A protein surface crowded with charges is hard to grip, because water already suits it well and a binder has to make up for the water it displaces. This site, on a bacterial endonuclease domain-containing protein, posed that problem: its strands and helices mixed arginines, lysines and acids with a few oily side chains.

The target sequence: MTPAEKLLWQEVRANKLGVRFRRQQIIAGFIVDFYCHKAALVVEVDGDIHDLQPEEDARREKVLSALGLRIVRFRNDEVVRNLSAVVRRIRKPVS

The starting binder, a 125-residue nanobody: EVQLVESGGGVVQPGGSLRLSCAASGFTLSRYAMYWYRQAAGIERELIASIYRDGDTDYVDSVKGRFTISRDNSENTMYLQMNSLRAEDTGLYYCAKPNSDFPNVISYSPDYNYWGQGTLVTVSS

The predicted pose of the binder on its target:
């Protein structure tokens, strides 16, 4: 896990948001960073913009969306720089 | 082609009001989460308001109770009503749309948005 993923995990683990999150969950052949089954929510923390793969990202989003999942995306620097805001934005869809 | 055009900025006194508009083309605005950001001189763009597909809204604490995000689906236009303006509200205001083709994707990163050109709001006495 990246430093950003470690920081976010500390905030969502152990039902801290009132719901269970799993990390590195396999869904339809994709490994998602964080997953809340009860809220049907996937949270992704993406690295450098130069590592983005638009075609693969679109296929992944299509498959996960077809399963009824919501996808919330953050960058590593958002998580590190403004963790409280990231947690607030995750708490809204899980509540 | 996705395009976003902001308007309605101007010079206003503290305590005044302005209404910003974001005219969207190339997509149906109400199918996506949409955002307002602002950028003061020397500071990174800050997300200030969100409106989601279901019409639910969210605001940062510094504008909550003073700003209202809304949309008019028949005009394919989003608005930001800004009341009780303060000097710290001065900045360039942008509307934004997630660059995903899938409406259930929400992105808060500046790198994942289509942007308008911005409209300047100056609050000065």
């Amino acid at each position: 896990m990246t430093p950003a993923e470690k920081l976010l995990w500390q905030e969502v683990r152990a039902n801290k948001l009132g719901v269970r999150f799993r990390r590195q969950q396999i869904i339809a052949g994709f490994i998602v960073d964080f997953y809340c089954h009860k809220a049907a929510l996937v949270v992704e923390v993406d690295g450098d913009i130069h590592d983005l793969q638009p075609e693969e990202d679109a296929r992944r989003e299509k498959v996960l969306s077809a399963l009824g999942l919501r996808i919330v995306r953050f960058r590593n620097d958002e998580v590190v720089r403004n963790l409280s805001a990231v947690v607030r934005r995750i708490r809204k869809p899980v509540s | 082609e996705v395009q976003l055009v902001e308007s309605g900025g101007g010079v206003v006194q503290p305590g005044g009001s302005l209404r910003l508009s974001c005219a969207a083309s190339g997509f149906t605005l109400s199918r996506y989460a949409m955002y307002w950001y602002r950028q003061a001189a020397g500071i990174e763009r800050e997300l200030i308001a969100s409106i989601y597909r279901d019409g639910d809204t969210d605001y940062v604490d510094s504008v909550k109770g003073r700003f209202t995000i809304s949309r008019d689906n028949s005009e394919n236009t989003m608005y930001l009503q800004m009341n009780s303006l303060r000097a710290e509200d001065t900045g360039l205001y942008y509307c934004a749309k997630p660059n995903s083709d899938f409406p259930n994707v929400i992105s808060y990163s500046p790198d994942y948005n289509y942007w308008g050109q911005g409209t300047l709001v100056t609050v000065s006495s």

Every structure and binding outcome here was computed, not measured. Residues are numbered sequentially along each chain, not by an antibody scheme.

At the start, most contacts came from the binder's third variable loop, CDR3. Its Asn104 and Ile106 paired backbone to backbone with a target strand at Ile71 and Arg73. Elsewhere, Asp56 in CDR2 formed a salt bridge with target Lys92, as did framework Glu44 with target Arg81. At each step, a script made one or more swaps in the incumbent, the best design so far.

Step 1 combined Ser100→His, Phe102→Trp, Val105→Asp and Tyr112→Gln in CDR3. Per the model, the set probably lowered affinity sharply. Ser100 had hydrogen-bonded to target Glu61, Phe102 and Val105 had rested against that same acid, and Tyr112 had hydrogen-bonded to target Asp46. The variant could not be placed reliably. A new negative charge beside Glu61 was a plausible culprit, though any of the swaps could have contributed.

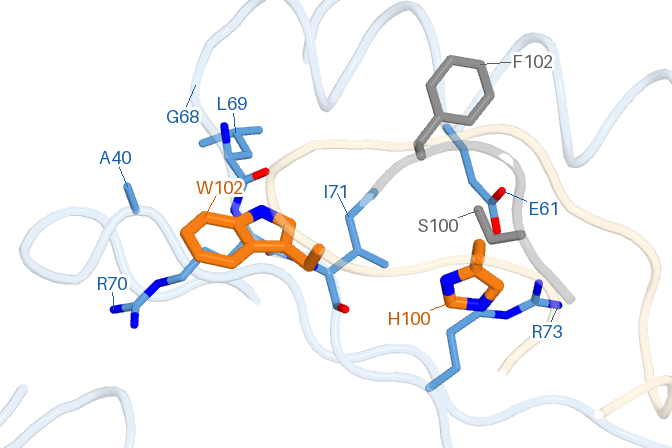
Phe102→Trp and Ser100→His laid onto the incumbent's pose, with old side chains gray, new ones orange and target residues, including Glu61, Ile71 and Arg73, blue. The close-ups each come from a single predicted structure, whose polar contacts are dashed; the text follows the consensus of the predictions, so the two can differ.

Step 2 paired Thr57→Ile in CDR2 with Tyr108→Pro in CDR3. Predicted affinity diminished versus the incumbent. Thr57 had only grazed target Lys92, whereas Tyr108 had lain against target Val72, Phe74 and Arg89. No dependable pose emerged, but proline lacks both an aromatic ring and a backbone NH, making it the likelier cause.

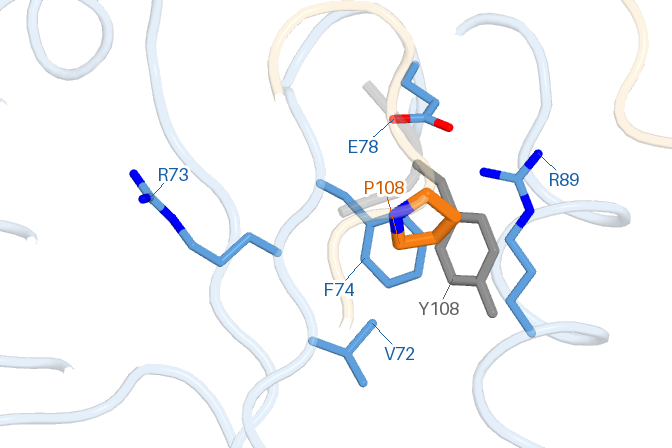
Tyr108→Pro beside target Val72, Phe74 and Arg89.

Step 3 tried Asp111→Asn alone in CDR3, and the swap seemed unfavorable to modelled binding. Asp111 had touched target Ile49 and formed a salt bridge with target Arg75. Asparagine has nearly the same shape without the charge, so the loss suggested that Arg75 needed an acidic partner, although the variant's pose was uncertain. The starting design stayed in place.

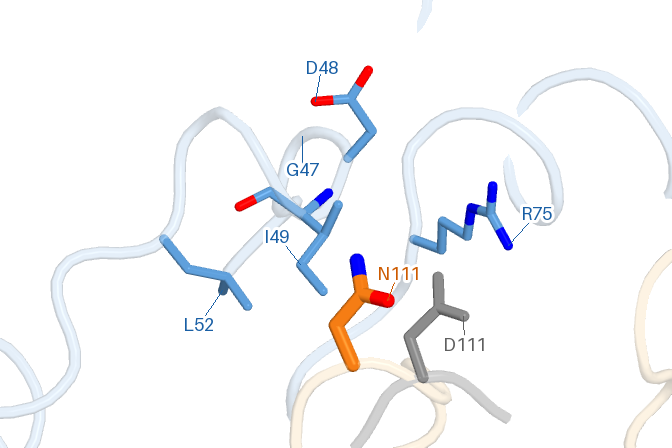
Asp111→Asn near target Ile49, Leu52 and Arg75.

Step 4 made Phe102→His and Ser109→Asn in CDR3. According to the model, the pair probably boosted affinity, and it was carried forward. Phe102 had sat against Ala58, Glu61 and Lys62 on a target helix; histidine traded Ala58 for Ser65, a reasonably polar setting for a polar ring. Asn109 kept serine's contact with target Arg75, and its longer amide added a hydrogen bond to target Asp46.

Nearby, binder Tyr112 shifted its hydrogen bond from target Asp46 to Asp57, while farther off, binder Glu44 came close to the like-charged target Asp77. The new bond from Asn109 offered an attractive explanation for the gain, but neither swap was tested alone.

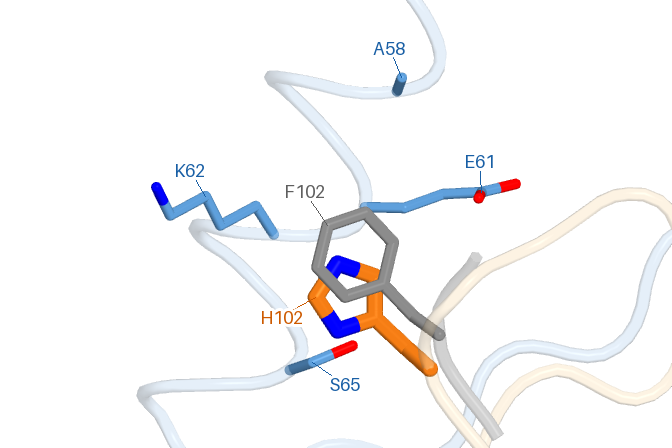
Phe102→His with target Ala58, Glu61, Lys62 and Ser65.

Step 5 brought Asp58→Lys in CDR2 together with Tyr108→Val. Computed affinity fell far below the incumbent's, with no trustworthy pose. In the incumbent, Asp58 formed a salt bridge with target Arg88, which lysine would be expected to repel. Valine, meanwhile, was probably too short to cover target Val72, Phe74 and Arg89 as tyrosine had.

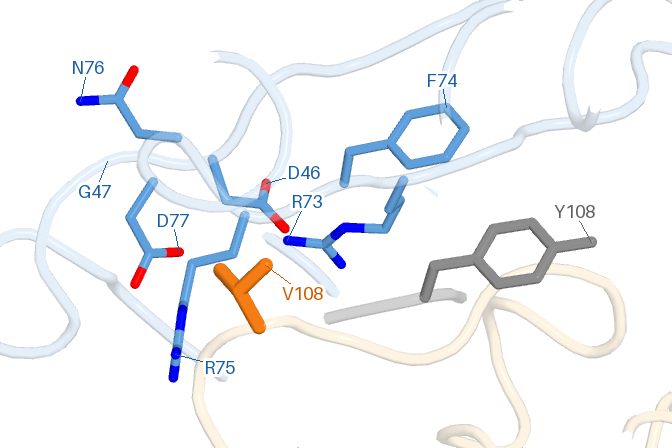
Tyr108→Val laid onto the incumbent's pose, with target Arg73, Phe74 and Arg75.

Step 6 introduced Tyr52→Phe in CDR2, plus Asn99→Arg, Pro110→Glu and Asp111→Asn in CDR3. The combination appeared favorable to predicted binding and became the incumbent. Phe52 leaned on target Lys92 just as tyrosine had, and position 99 made no lasting target contact before or after. Asn111 stayed against target Ile49 but gave up the salt bridge to Arg75. Glu110 now supplied that bridge, where proline had merely touched the arginine.

The swap that had hurt in step 3 was thus tolerated here, plausibly because a neighbor took over the charge. How much each swap added remained unresolved.

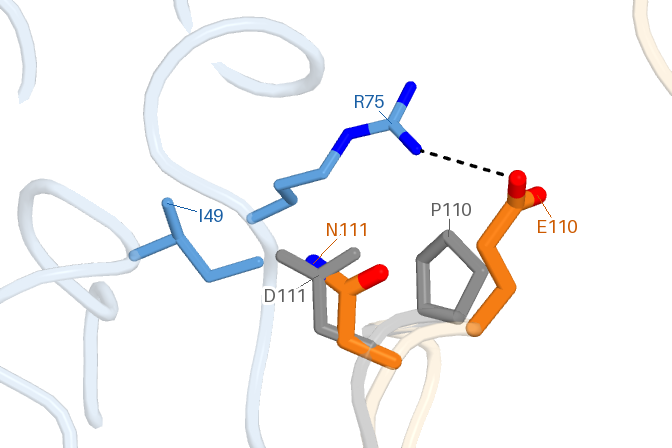
Asp111→Asn and Pro110→Glu with target Ile49 and Arg75.

Step 7 tested Asn109→Ser with Tyr112→Arg. Per the model, these probably lowered affinity. Serine touched target Phe74 and Arg75 but lost the hydrogen bond to Asp46. Arg112 gained salt bridges to target Asp46 and Asp57, yet gave up tyrosine's contact with Leu52 and set a positive charge beside Arg73. Binder Glu44 also drifted back toward target Asp77, having moved off in step 6. The new salt bridges apparently did not cover those costs.

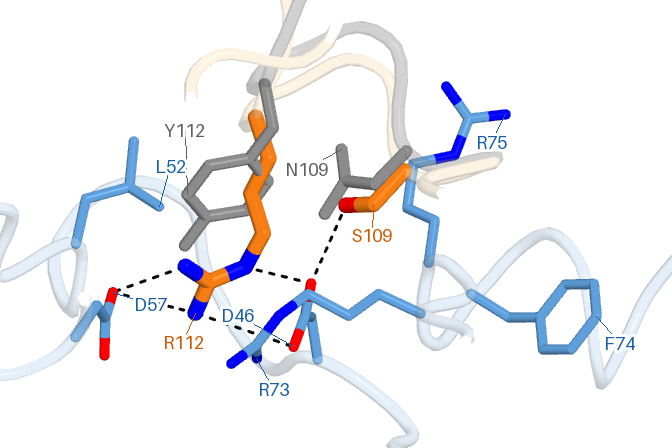
Tyr112→Arg and Asn109→Ser among target Asp46, Leu52, Asp57, Arg73 and Arg75.

Step 8 grouped Asn104→Asp, Ile106→Thr, Tyr108→Ile and Glu110→Asp in CDR3. Expected affinity dropped steeply against the incumbent, and the model found no convincing placement. The original residues at 104, 106 and 108 had all made backbone hydrogen bonds to the target strand, with Ile106 and Tyr108 also covering its Val72. Asn104 had hydrogen-bonded to target Ser65 as well. Poorer packing may have loosened the strand pairing, and the shorter acid at 110 may have struggled to reach target Arg75.

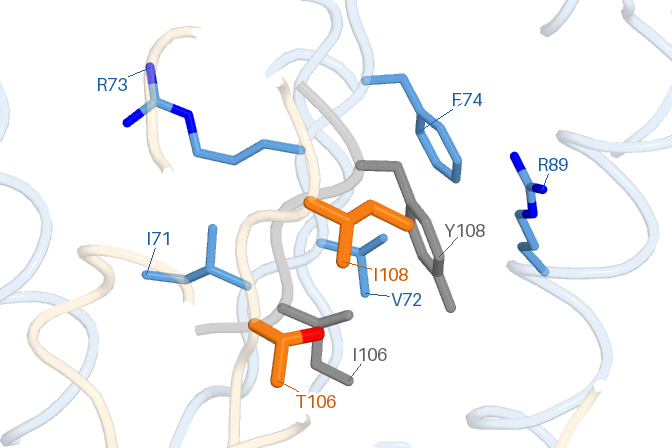
Tyr108→Ile and Ile106→Thr laid onto the incumbent's pose, near target Ile71, Val72, Phe74 and Arg89.

Step 9 made His102→Tyr and Asn111→Phe, which together seemed inconsequential for computed binding, so the incumbent stayed. Tyr102 met the same target residues as histidine: Glu61, Lys62 and Ser65. Phe111 kept target Ile49 and also reached Leu52 and Arg75. Binder Phe52 and Asn104, however, lost touch with target Lys92 and Arg70, respectively, perhaps cancelling the added packing.

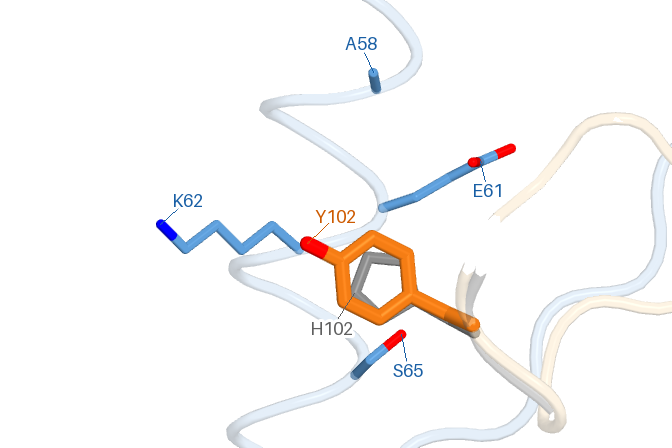
His102→Tyr beside target Glu61, Lys62 and Ser65.

Step 10 tried Asn109→Trp and Asn111→Trp. By the model's estimate, they probably cut affinity severely. The asparagines had supplied a hydrogen bond to target Asp46 and contacts with Arg75 and Ile49; where the tryptophans would sit was unclear. Since position 111 had just accommodated a ring, suspicion fell more on bulk at 109.

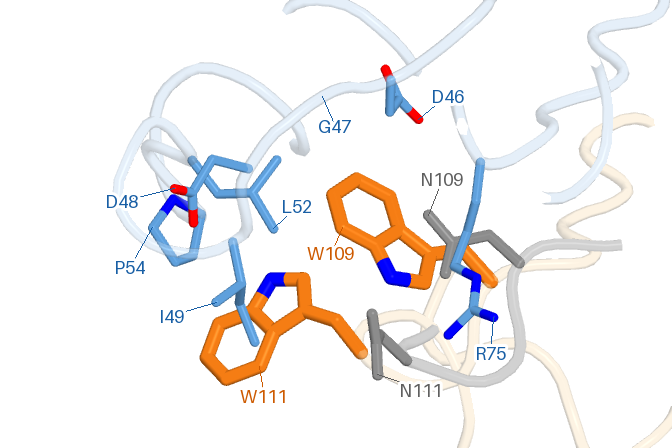
Asn109→Trp and Asn111→Trp near target Asp46, Ile49 and Arg75.

Step 11 turned to CDR1 with Arg31→Thr. Predicted affinity held at about the incumbent's level, and the swap was not kept. Neither side chain engaged the target consistently. Binder Asn104 lost a hydrogen bond to the backbone of target Leu69, at no evident cost.

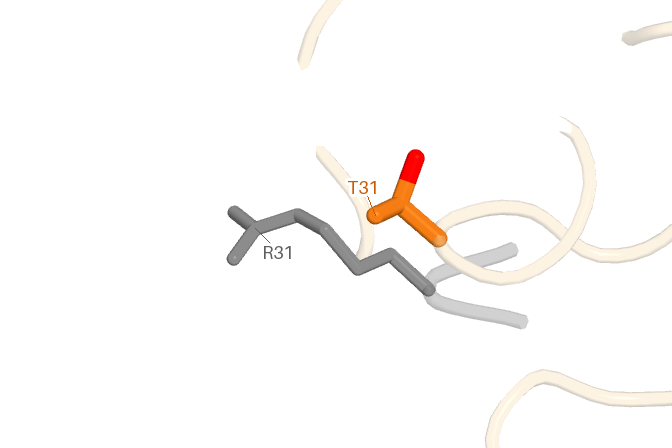
Arg31→Thr, with no target residue close enough to draw.

Step 12 combined His102→Phe and Asn109→Gly, a pair that looked unfavorable to modelled binding. Phe102 kept target Glu61 and Lys62 but lost Ser65. Glycine, having no side chain, dropped the bond to target Asp46 and only brushed Arg75. Binder Tyr112 picked up Asp46 and Asn111 hydrogen-bonded to target Asp51, but Glu110 lost its salt bridge to Arg75. A more flexible loop may have held that acid less well.

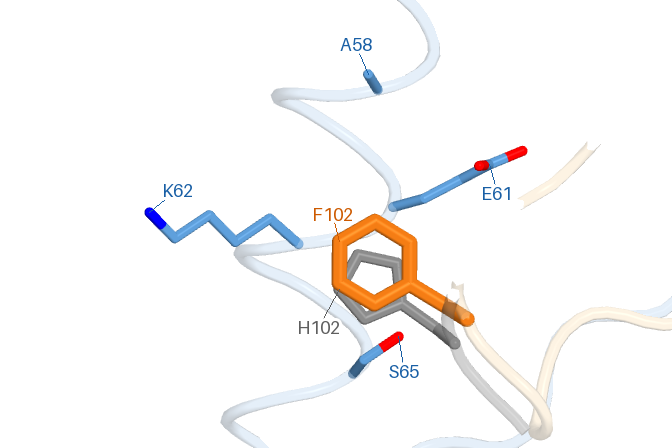
His102→Phe alongside target Ala58, Glu61, Lys62 and Ser65.

Step 13 paired Asn109→Trp with Asn111→Tyr. Per the model, this probably lowered affinity a great deal. No reliable pose showed what became of the asparagines' contacts with target Asp46, Arg75 and Ile49. Trp109 was the swap shared with step 10, which strengthened the case for crowding there without proving it.

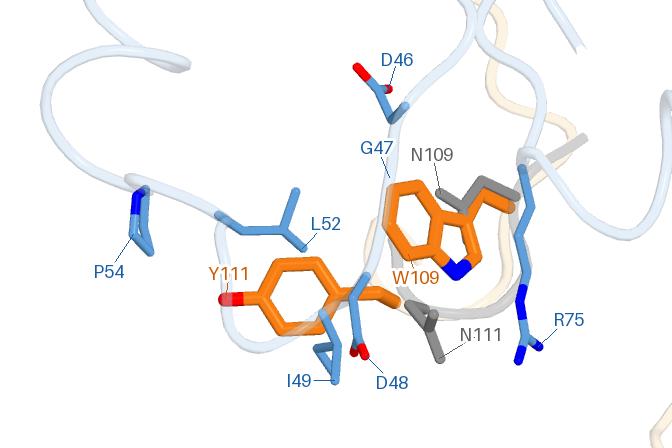
Asn109→Trp and Asn111→Tyr with target Asp46, Ile49, Leu52 and Arg75.

Step 14 made Asp58→Glu and Tyr108→Gln. Computed affinity was greatly diminished versus the incumbent, and the binder's placement was uncertain. Glutamate preserved the charge that had paired with target Arg88, while glutamine removed the ring that had covered target Val72, Phe74 and Arg89. That pointed again toward Tyr108, although the longer acid could also have fitted poorly.

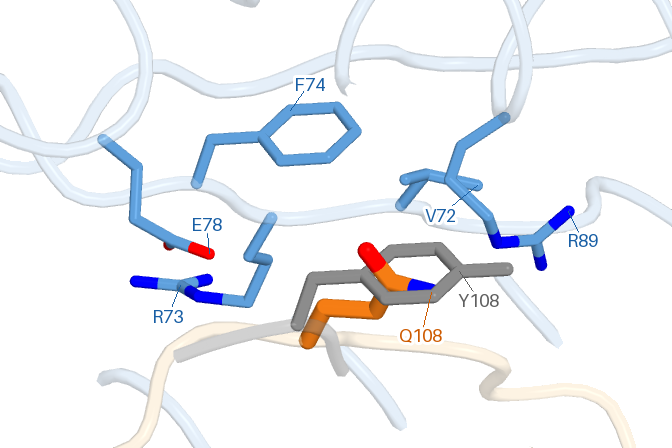
Tyr108→Gln next to target Val72, Phe74 and Arg89.

Step 15 tested Asn113→Leu alone in CDR3. It appeared favorable to predicted binding and joined the incumbent. Neither residue held a steady contact with the target, so the contacts did not explain the gain.

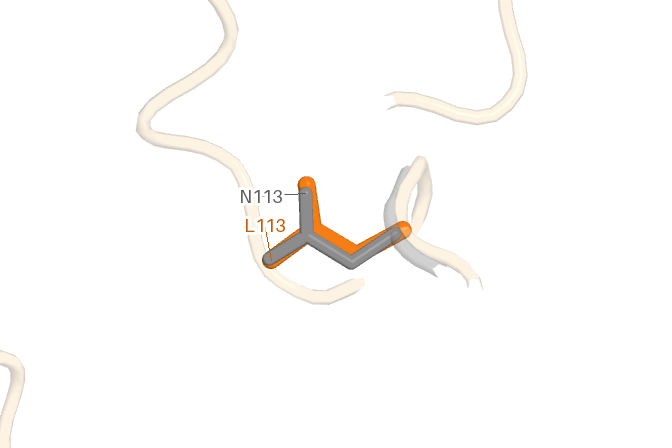
Asn113→Leu, with no target residue within drawing range.

Step 16 combined Ala33→Val in CDR1 with Tyr112→Leu. The model indicated that these probably boosted affinity, and both were kept. Position 33 had no persistent target contact in either form. Leu112 retained tyrosine's packing against target Leu52 and Arg73 while shedding its hydrogen bonds to Asp57 and Arg73. Those bonds were apparently dispensable, perhaps because water could replace them, but the gain could not be assigned to either swap alone.

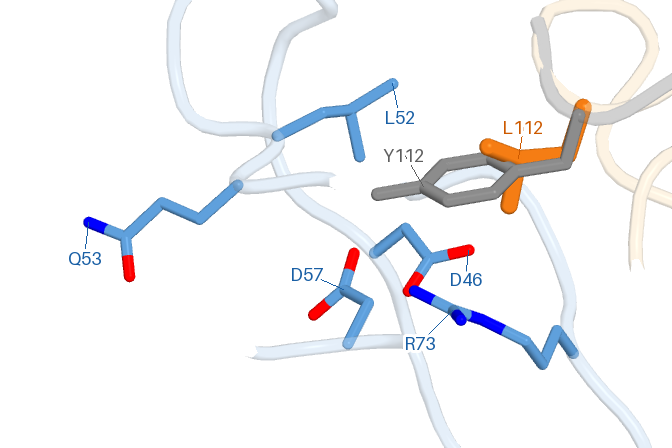
Tyr112→Leu among target Asp46, Leu52, Asp57 and Arg73.

That design was the best overall, with a confidently modelled interface and predicted binding far better than the start's. It carried Ala33→Val, Tyr52→Phe, Asn99→Arg, Phe102→His, Ser109→Asn, Pro110→Glu, Asp111→Asn, Tyr112→Leu and Asn113→Leu.

Its sequence: EVQLVESGGGVVQPGGSLRLSCAASGFTLSRYVMYWYRQAAGIERELIASIFRDGDTDYVDSVKGRFTISRDNSENTMYLQMNSLRAEDTGLYYCAKPRSDHPNVISYNENLLYWGQGTLVTVSS

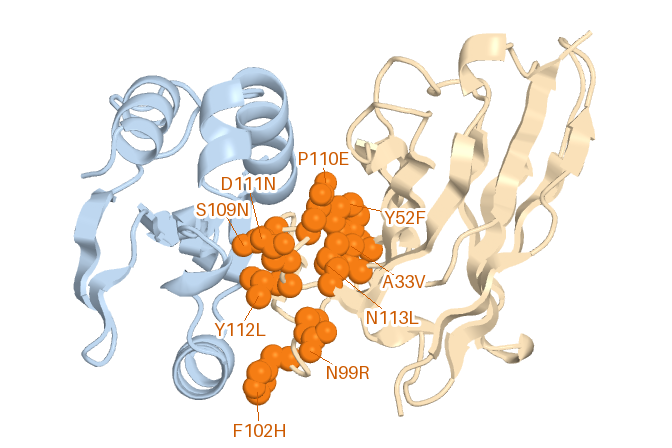
The final complex, with the target pale blue, the binder pale orange and side chains that differ from the start as orange spheres.

The predictions favored a binder whose CDR3 lay along the target strand, with the backbones of positions 104, 106, 108 and 109 hydrogen-bonded to target Ile71 or Arg73. Around that spine, the best designs kept hydrophobic Val105 and Ile106, and the aromatic Tyr108 over target Val72, Phe74 and Arg89. They offered a compact amide at 109 to target Asp46, an acid at 110 or 111 to target Arg75, and an uncharged packing residue at 112 to target Leu52, where leucine sufficed. A polar ring suited binder position 102, and leucine helped at 113 for reasons unseen. At the edges, binder acids at 44, 56 and 58 met target Arg81, Lys92 and Arg88, respectively.

The predictions disfavored leaving target Arg75 without an acidic partner. They also went against designs that replaced binder Tyr108, put tryptophan or glycine at 109, added acids at 104 or 105, or placed positive charges at 58 or 112, though each of those warnings came from swaps made in combination.